Substitutions in a minibinder against archaeal prefoldin subunit alpha

The target was archaeal prefoldin subunit alpha.

Target sequence: MVKKELNIKNKQEELLKLQIFENQVSQYEEQLRIIEQQINELGQLKTDLEFLEKSKEDEIFSEFGKGIYIKSVVKKQLLVDVGSKVLVPKTFNEIKEVVDSQIEKFDKIKPEILNQIESINQELDKIINEK

Starting binder sequence: SIREKYPEFYLNLDGRIVKAKDLSPERLREIAEEILEAGEDEEDVAAKYGDDEEGAKGLREAIASGKYDDENPLPPEPTYKEAAELLLEIADEL

A model of the two together, with the target as the first chain:
């Protein structure tokens, strides 16, 4: 009776550990998904900036509303939202440099998260292989 | 100087983009106070958006805590304090 109750508590503690580790891995995997999405979106922004910078078209059609379009003149002045209601003009090169810096930081974070997941998986393997 | 770097300065007022110099000095001072009250701590911003190892670490922590704002993925340059100072400087010029 006492030995059986101790075995039940040890099994409950092991299951709790497994659940905690699985939740941690799930959180890390979600962080990786966010990082990959950000890298992709920033990369696409850089591509669009290069296209706009090199474009010789100075007139575009912009959607006005309800399927109505307006012909607009493009001056290629960019405003960047920096938070707190503030917009500042920046050049194409200034924005591309900041985008590259941010992508580089995301790329630096990815292996750190992958290493954490690997470490947790090694701990999970230890628990599963213990009897 | 920071004023020379930003000779034109714009504000997003509820979806309207306006030049700072087209606003009254009173309105500019009011917005400058709002920026200082609402702005993130400069140390937290530097940790999130810095270019060194501390910046990358801070960015990871912001993502992990759910505080990362993907609507503003670029660092605040000028900083919130600098932006408020620019508004006050423009207000004094008018």
């Amino acid at each position: 009776m006492v030995k059986k109750e101790l075995n039940i508590k040890n099994k409950q503690e092991e299951l709790l550990k497994l659940q905690i580790f699985e939740n941690q891995v799930s959180q890390y995997e979600e962080q990786l998904r966010i990082i990959e999405q950000q890298i992709n979106e920033l990369g696409q922004l850089k591509t669009d900036l290069e296209f706009l910078e090199k474009s010789k078209e100075d007139e575009i059609f912009s959607e006005f509303g309800k399927g109505i379009y307006i012909k607009s003149v493009v001056k290629k002045q960019l405003l960047v939202d920096v938070g707190s209601k503030v917009l500042v003009p920046k050049t194409f090169n200034e924005i591309k440099e900041v985008v590259d810096s941010q992508i580089e930081k995301f790329d630096k974070i990815k292996p750190e998260i992958l290493n954490q997941i690997e470490s947790i998986n090694q701990e999970l393997d230890k628990i599963i292989n213990e009897k | 100087s920071i004023r020379e770097k930003y000779p034109e300065f714009y504000l997003n007022l509820d979806g309207r983009i306006v030049k700072a110099k087209d606003l009254s000095p009173e309105r500019l001072r009011e917005i400058a106070e709002e920026i200082l009250e609402a702005g993130e701590d400069e140390e937290d911003v530097a940790a999130k958006y810095g270019d060194d190892e501390e910046g990358a670490k801070g960015l990871r922590e912001a993502i992990a805590s759910g505080k990362y704002d993907d609507e503003n993925p670029l660092p605040p340059e000028p900083t919130y304090k600098e932006a408020a100072e620019l508004l006050l400087e423009i207000a004094d010029e008018l």

All structures and binding outcomes here were predicted computationally, and none was measured in an assay.

1. The first mutant combined N12→W and L59→T. Binder N12 had paired its backbone with target K85 and touched target L87, while L59 lay against target K105, F106 and I109. With both introduced, predicted affinity fell, and the starting design remained the baseline. The mutant could not be placed reliably on the target. Small, polar threonine may suit that helical patch poorly, but its effect was not isolated.

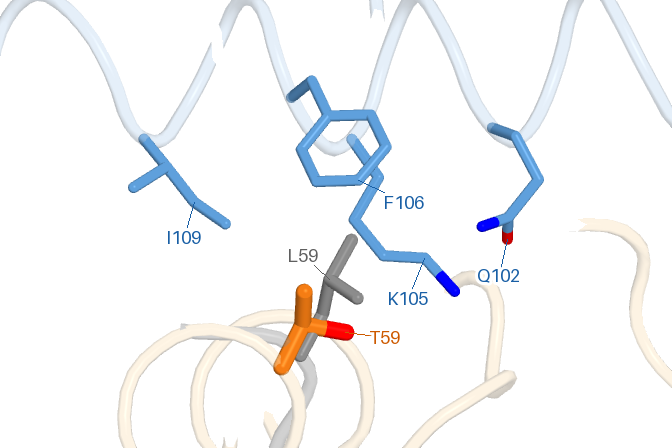
L59→T beside target K105, F106 and I109, with the old side chain gray, the new one orange and target residues blue. Each close-up shows one of several predicted models, with close polar atoms joined by dashes; some don't hold up in repeat predictions, and the text doesn't count them.

2. F9→V, L11→Y and N12→W altered residues facing target K85 through V88. Versus the baseline, this mutant was predicted to bind better and was carried forward. V9 made little contact, Y11 reached target K85 as well as V86, and W12 kept the backbone bond. Binder E8 also met target P89. No single substitution could be credited.

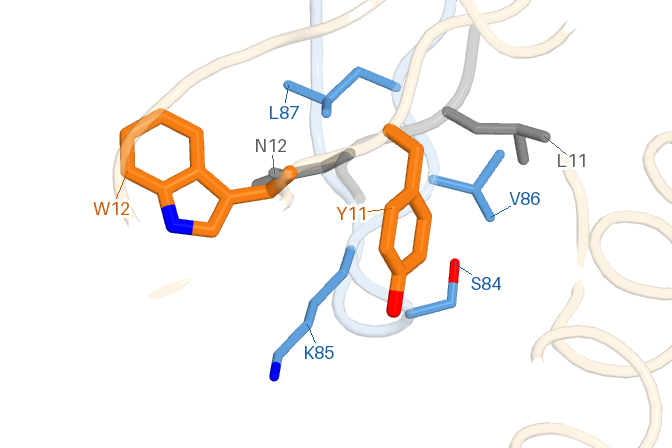
L11→Y and N12→W beside target K85, V86 and L87.

3. W12→N and D70→P replaced a residue paired with target K85 and a loop residue grazing target Q38. Computed scoring placed the mutant above the baseline, which it replaced. N12 retained the pairing, while the P70 backbone and binder Y68 both gained hydrogen bonds to target Q38. Proline may have steadied the loop in a favorable shape.

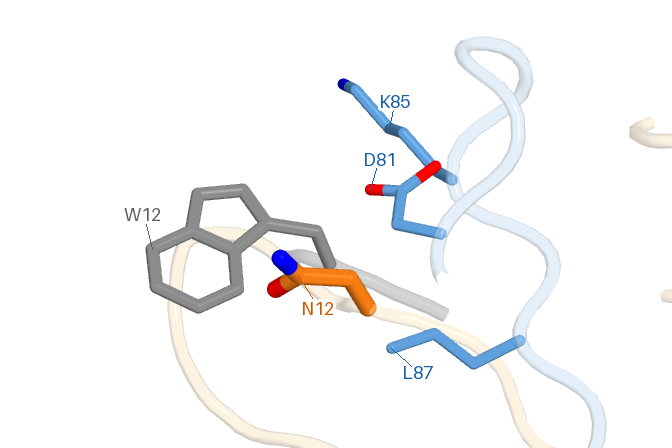
W12→N beside target D81, K85 and L87.

4. Y10→I, I35→T and L74→H came together. Y10 had covered target L79 and L87, I35 target S84, and L74 target V98 and V99. With these introduced, predicted affinity fell sharply. I10 kept its partners and T35 gained a hydrogen bond to target S84, but H74 only skimmed the surface. Weaker hydrophobic packing on the valines probably contributed.

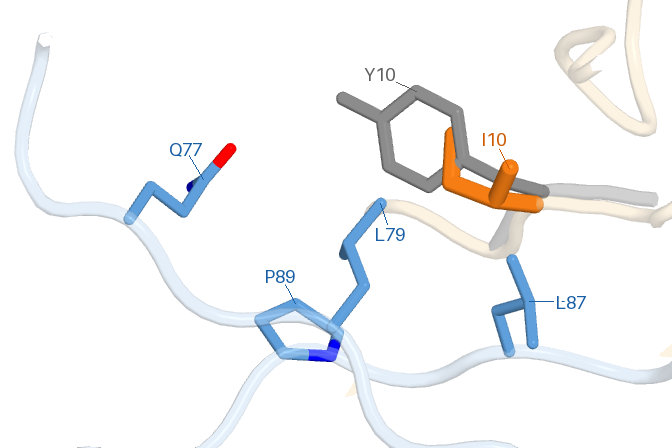
Y10→I beside target L79, L87 and P89.

5. P78→L changed a loop residue resting on target V82 and V88. The mutant was predicted to bind better than the baseline and took its place. Both L78 and binder E77 now formed backbone hydrogen bonds with target V82. Unlike proline, leucine has an amide hydrogen to donate, which probably helped the loop pair with the target strand.

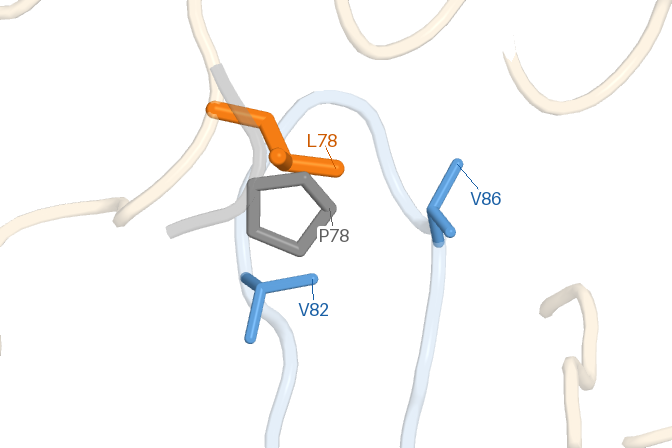
P78→L beside target V82 and V86, with the old binder overlaid on the new pose.

6. Y10→Q, Y68→L and L74→I were combined. Y10 had contacted target L79, L87 and P89; Y68 target I34, Q38 and F106; and L74 target V98 and V99. Modelling ranked the mutant below the baseline. Q10 kept only its backbone bond, L68 lost target I34 and the hydrogen bond to Q38, and I74 traded target V99 for L42. Reduced aromatic packing was a plausible cause.

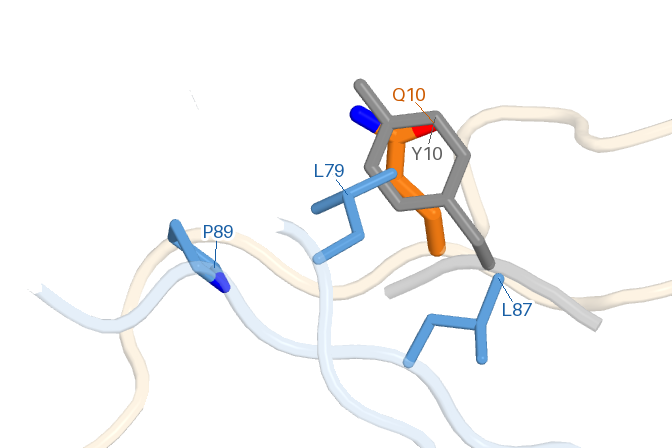
Y10→Q beside target L79, L87 and P89.

7. I35→V, L74→P and P75→A changed residues touching target S84, the V98/V99 pair and Q102, respectively. With these in place, modelled affinity dropped. V35 kept its contact, but P74 exchanged valine packing for a backbone hydrogen bond to target Q102, and A75 hardly reached the target. The loop appeared to lose its hydrophobic anchor.

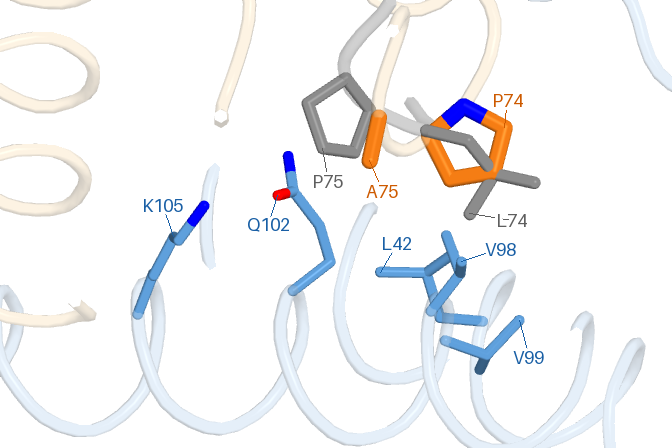
L74→P and P75→A beside target V98, V99 and Q102.

8. I17→F and Y80→Q replaced one residue lying against target L87 and another brushing target S84. Predicted binding was about as good as that of the baseline, which was retained. F17 additionally reached target L79, Q80 stayed peripheral, and binder D14 lost its salt bridge to target K85. These changes may have been minor or offsetting.

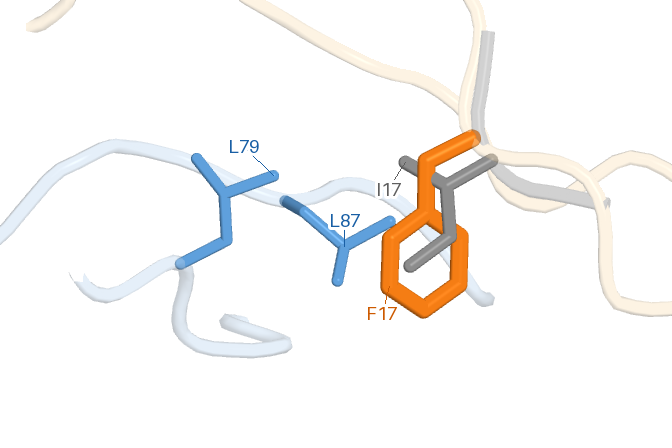
I17→F beside target L79 and L87.

9. Y11→L was paired with K48→F. Y11 had touched target K85 and V86, whereas K48 had no consistent partner. The prediction placed the mutant about level with the baseline, and it was not adopted. L11 still met target V86 and F48 stayed unengaged, suggesting that the tyrosine's contact with target K85 was dispensable.

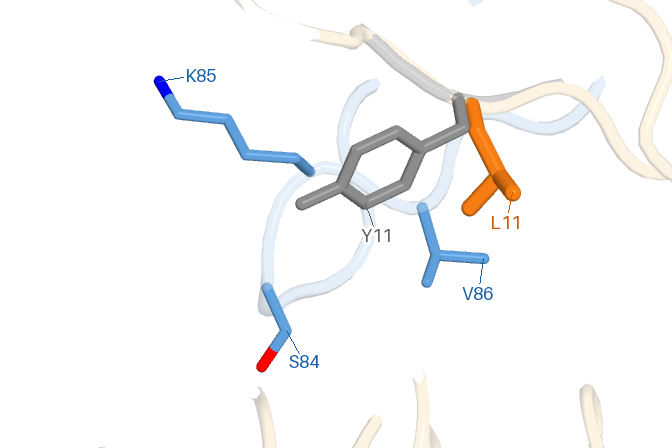
Y11→L beside target S84, K85 and V86.

10. This mutant carried R60→Y, P73→F and L87→V. R60 had touched target I109 and formed a salt bridge with target E112, P73 had engaged target L42 and Q102, and binder L87 had met target V86. With these introduced, predicted affinity declined. Y60 gave up the salt bridge for a hydrogen bond to target Q31, F73 moved to target D81, and V87 nearly lost contact. Any of these changes could have been responsible.

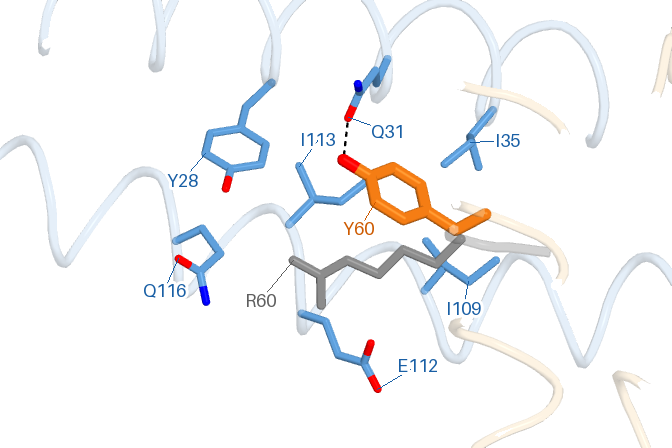
R60→Y beside target Q31, I109 and E112.

11. I63→N and L74→V altered the residues seated on target Q31, I35 and F106 and on target V98 and V99, respectively. Versus the baseline, the mutant was expected to bind worse. N63 held no stable contact, V74 made only glancing ones, and the binder shifted. Removing nonpolar bulk from both sites probably loosened its hold on the target helices.

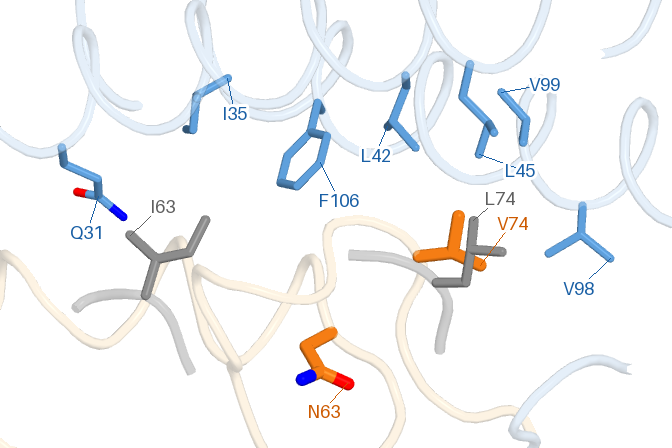
I63→N and L74→V beside target Q31, I35, V98, V99 and F106.

12. P75→N replaced a loop proline lying against target Q102. Computed scoring put it below the baseline. N75 kept that contact and added target V98, so the contacts did not explain the result. Proline's rigidity may have mattered.

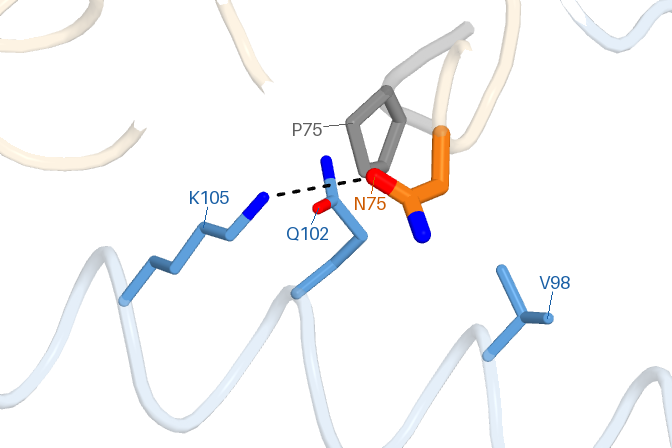
P75→N beside target V98, Q102 and K105.

13. N12→Q accompanied Y68→S. N12 had paired with the target K85 backbone, and Y68 had spanned target I34, Q38 and F106. With both introduced, modelled affinity fell. Q12 preserved the pairing, and S68 still hydrogen-bonded to target Q38 but lost the ring's packing. A hydroxyl alone seemed a poor replacement for tyrosine.

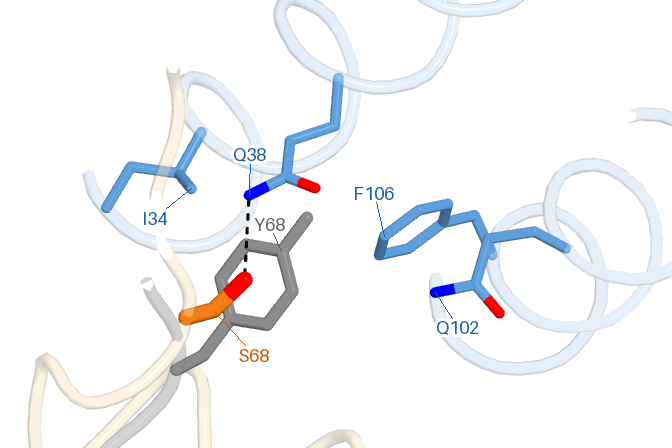
Y68→S beside target I34, Q38 and F106.

14. L59→M, E77→L and L78→Y were combined. L59 had contacted target K105, F106 and I109, both loop residues had paired with target V82, and E77 had formed a salt bridge with target K90. The mutant was predicted to bind far worse than the baseline. The new residues kept those partners, but the salt bridge vanished, binder I63 lost target F106 and binder L74 lost target V98. Lost charge and disturbed neighboring packing may both have contributed.

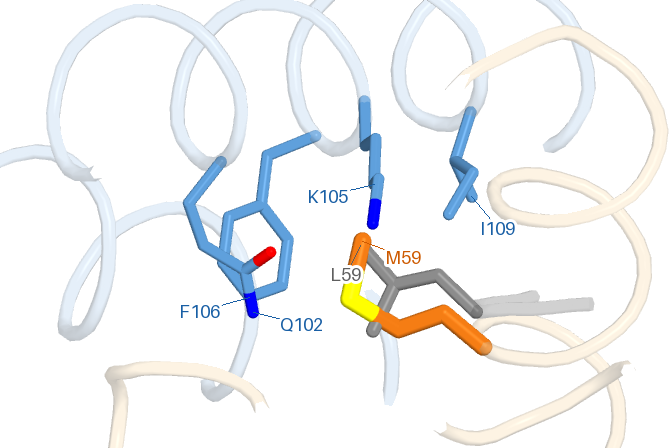
L59→M beside target K105, F106 and I109.

15. I63→W changed the residue nestled among target Q31, I35 and F106. Modelling placed it below the baseline. W63 found no lasting contact, suggesting that the indole was too large for the space between the target helices.

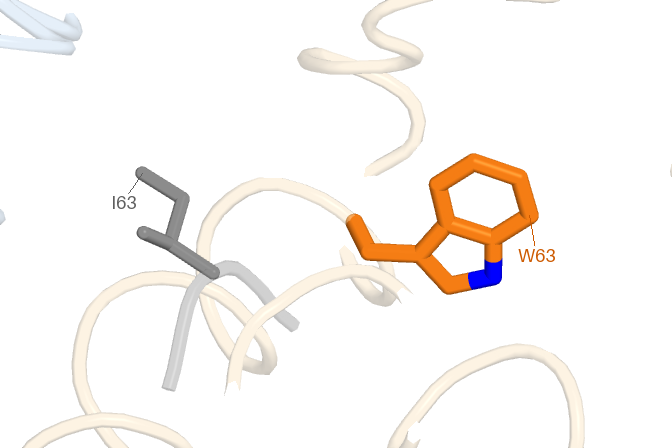
I63→W, with the old binder overlaid on the new pose.

16. G39→E and A56→Y replaced a glycine without a regular partner and an alanine touching target K105 and K108. With both introduced, predicted affinity held roughly steady, and the baseline stood. E39 remained unengaged, while Y56 reached target I109 and hydrogen-bonded to target E112. The cost of stripping water from these polar groups may have offset the added contacts.

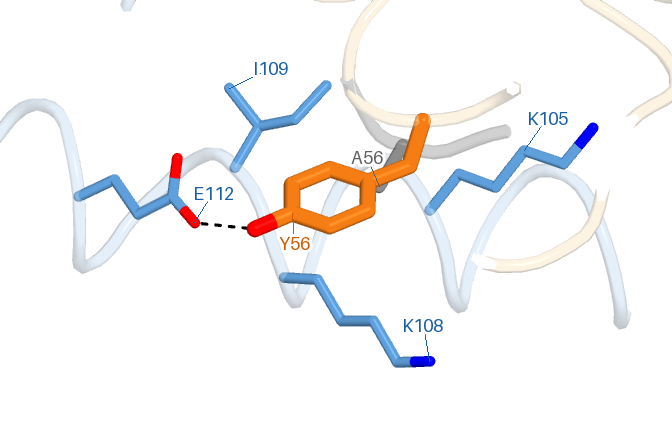
A56→Y beside target K105, K108, I109 and E112.

17. I17→M, L59→Q and L78→D came together. I17 had touched target L87; L59 target K105, F106 and I109; and L78 target V82. Versus the baseline, predicted binding was far worse. M17 kept its contact, but Q59 retained only target I109, and D78 lost its backbone pairing. Polar side chains probably suited both nonpolar sites poorly, although their effects were not separated.

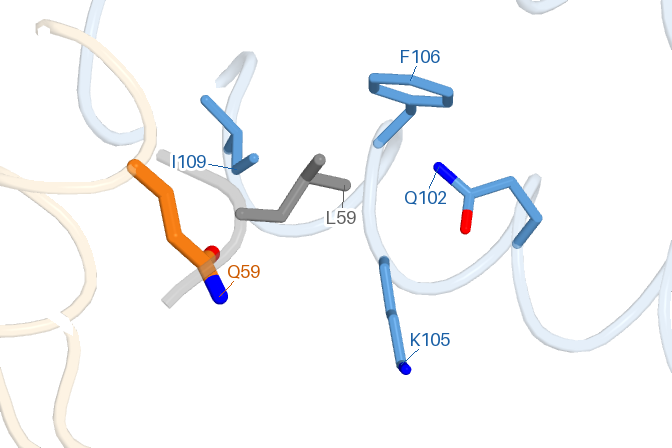
L59→Q beside target K105, F106 and I109.

The best design overall was mutant 5, which carried F9→V, L11→Y, D70→P and P78→L and was predicted to bind far better than the start.

Final binder sequence: SIREKYPEVYYNLDGRIVKAKDLSPERLREIAEEILEAGEDEEDVAAKYGDDEEGAKGLREAIASGKYDPENPLPPELTYKEAAELLLEIADEL

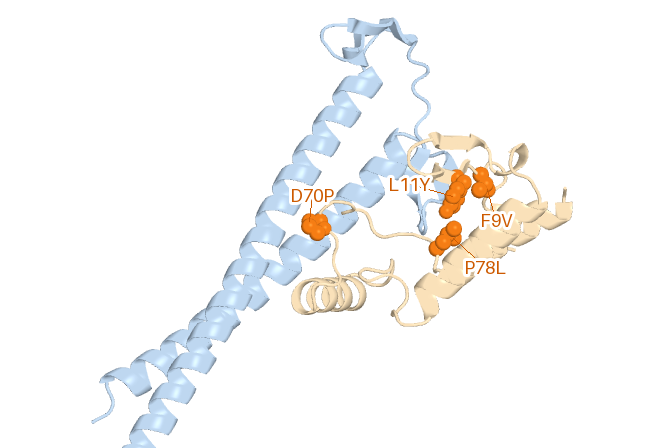
The final complex, with the target pale blue, the binder pale orange and side chains that differ from the start as orange spheres.

The predictions favored a binder that paired its backbone with the target strands while packing against the target helices. Along the strands, binder Y10 and N12 bonded to target L87 and K85, with the tyrosine also covering target L79 and P89. Binder E77 and L78 paired with target V82, and the glutamate's charge complemented target K90. Leucine in place of proline at position 78 was the only substitution shown to improve predicted binding on its own.

On the helices, the predictions favored medium-sized aliphatic side chains: L59 and I63 around target F106, and L74 on target V98 and V99. The best design also kept an aromatic Y68 at target Q38, a positive R60 near target E112, and prolines at binder positions 73 and 75. They argued against tryptophan at binder position 63 and asparagine at 75. Less directly, because the substitutions were combined, they also argued against polar residues at 59, 63, 74 or 78 and against removing the rings at 10 and 68. Mutants with added aromatic bulk at 17, 48 or 56 showed no predicted gain.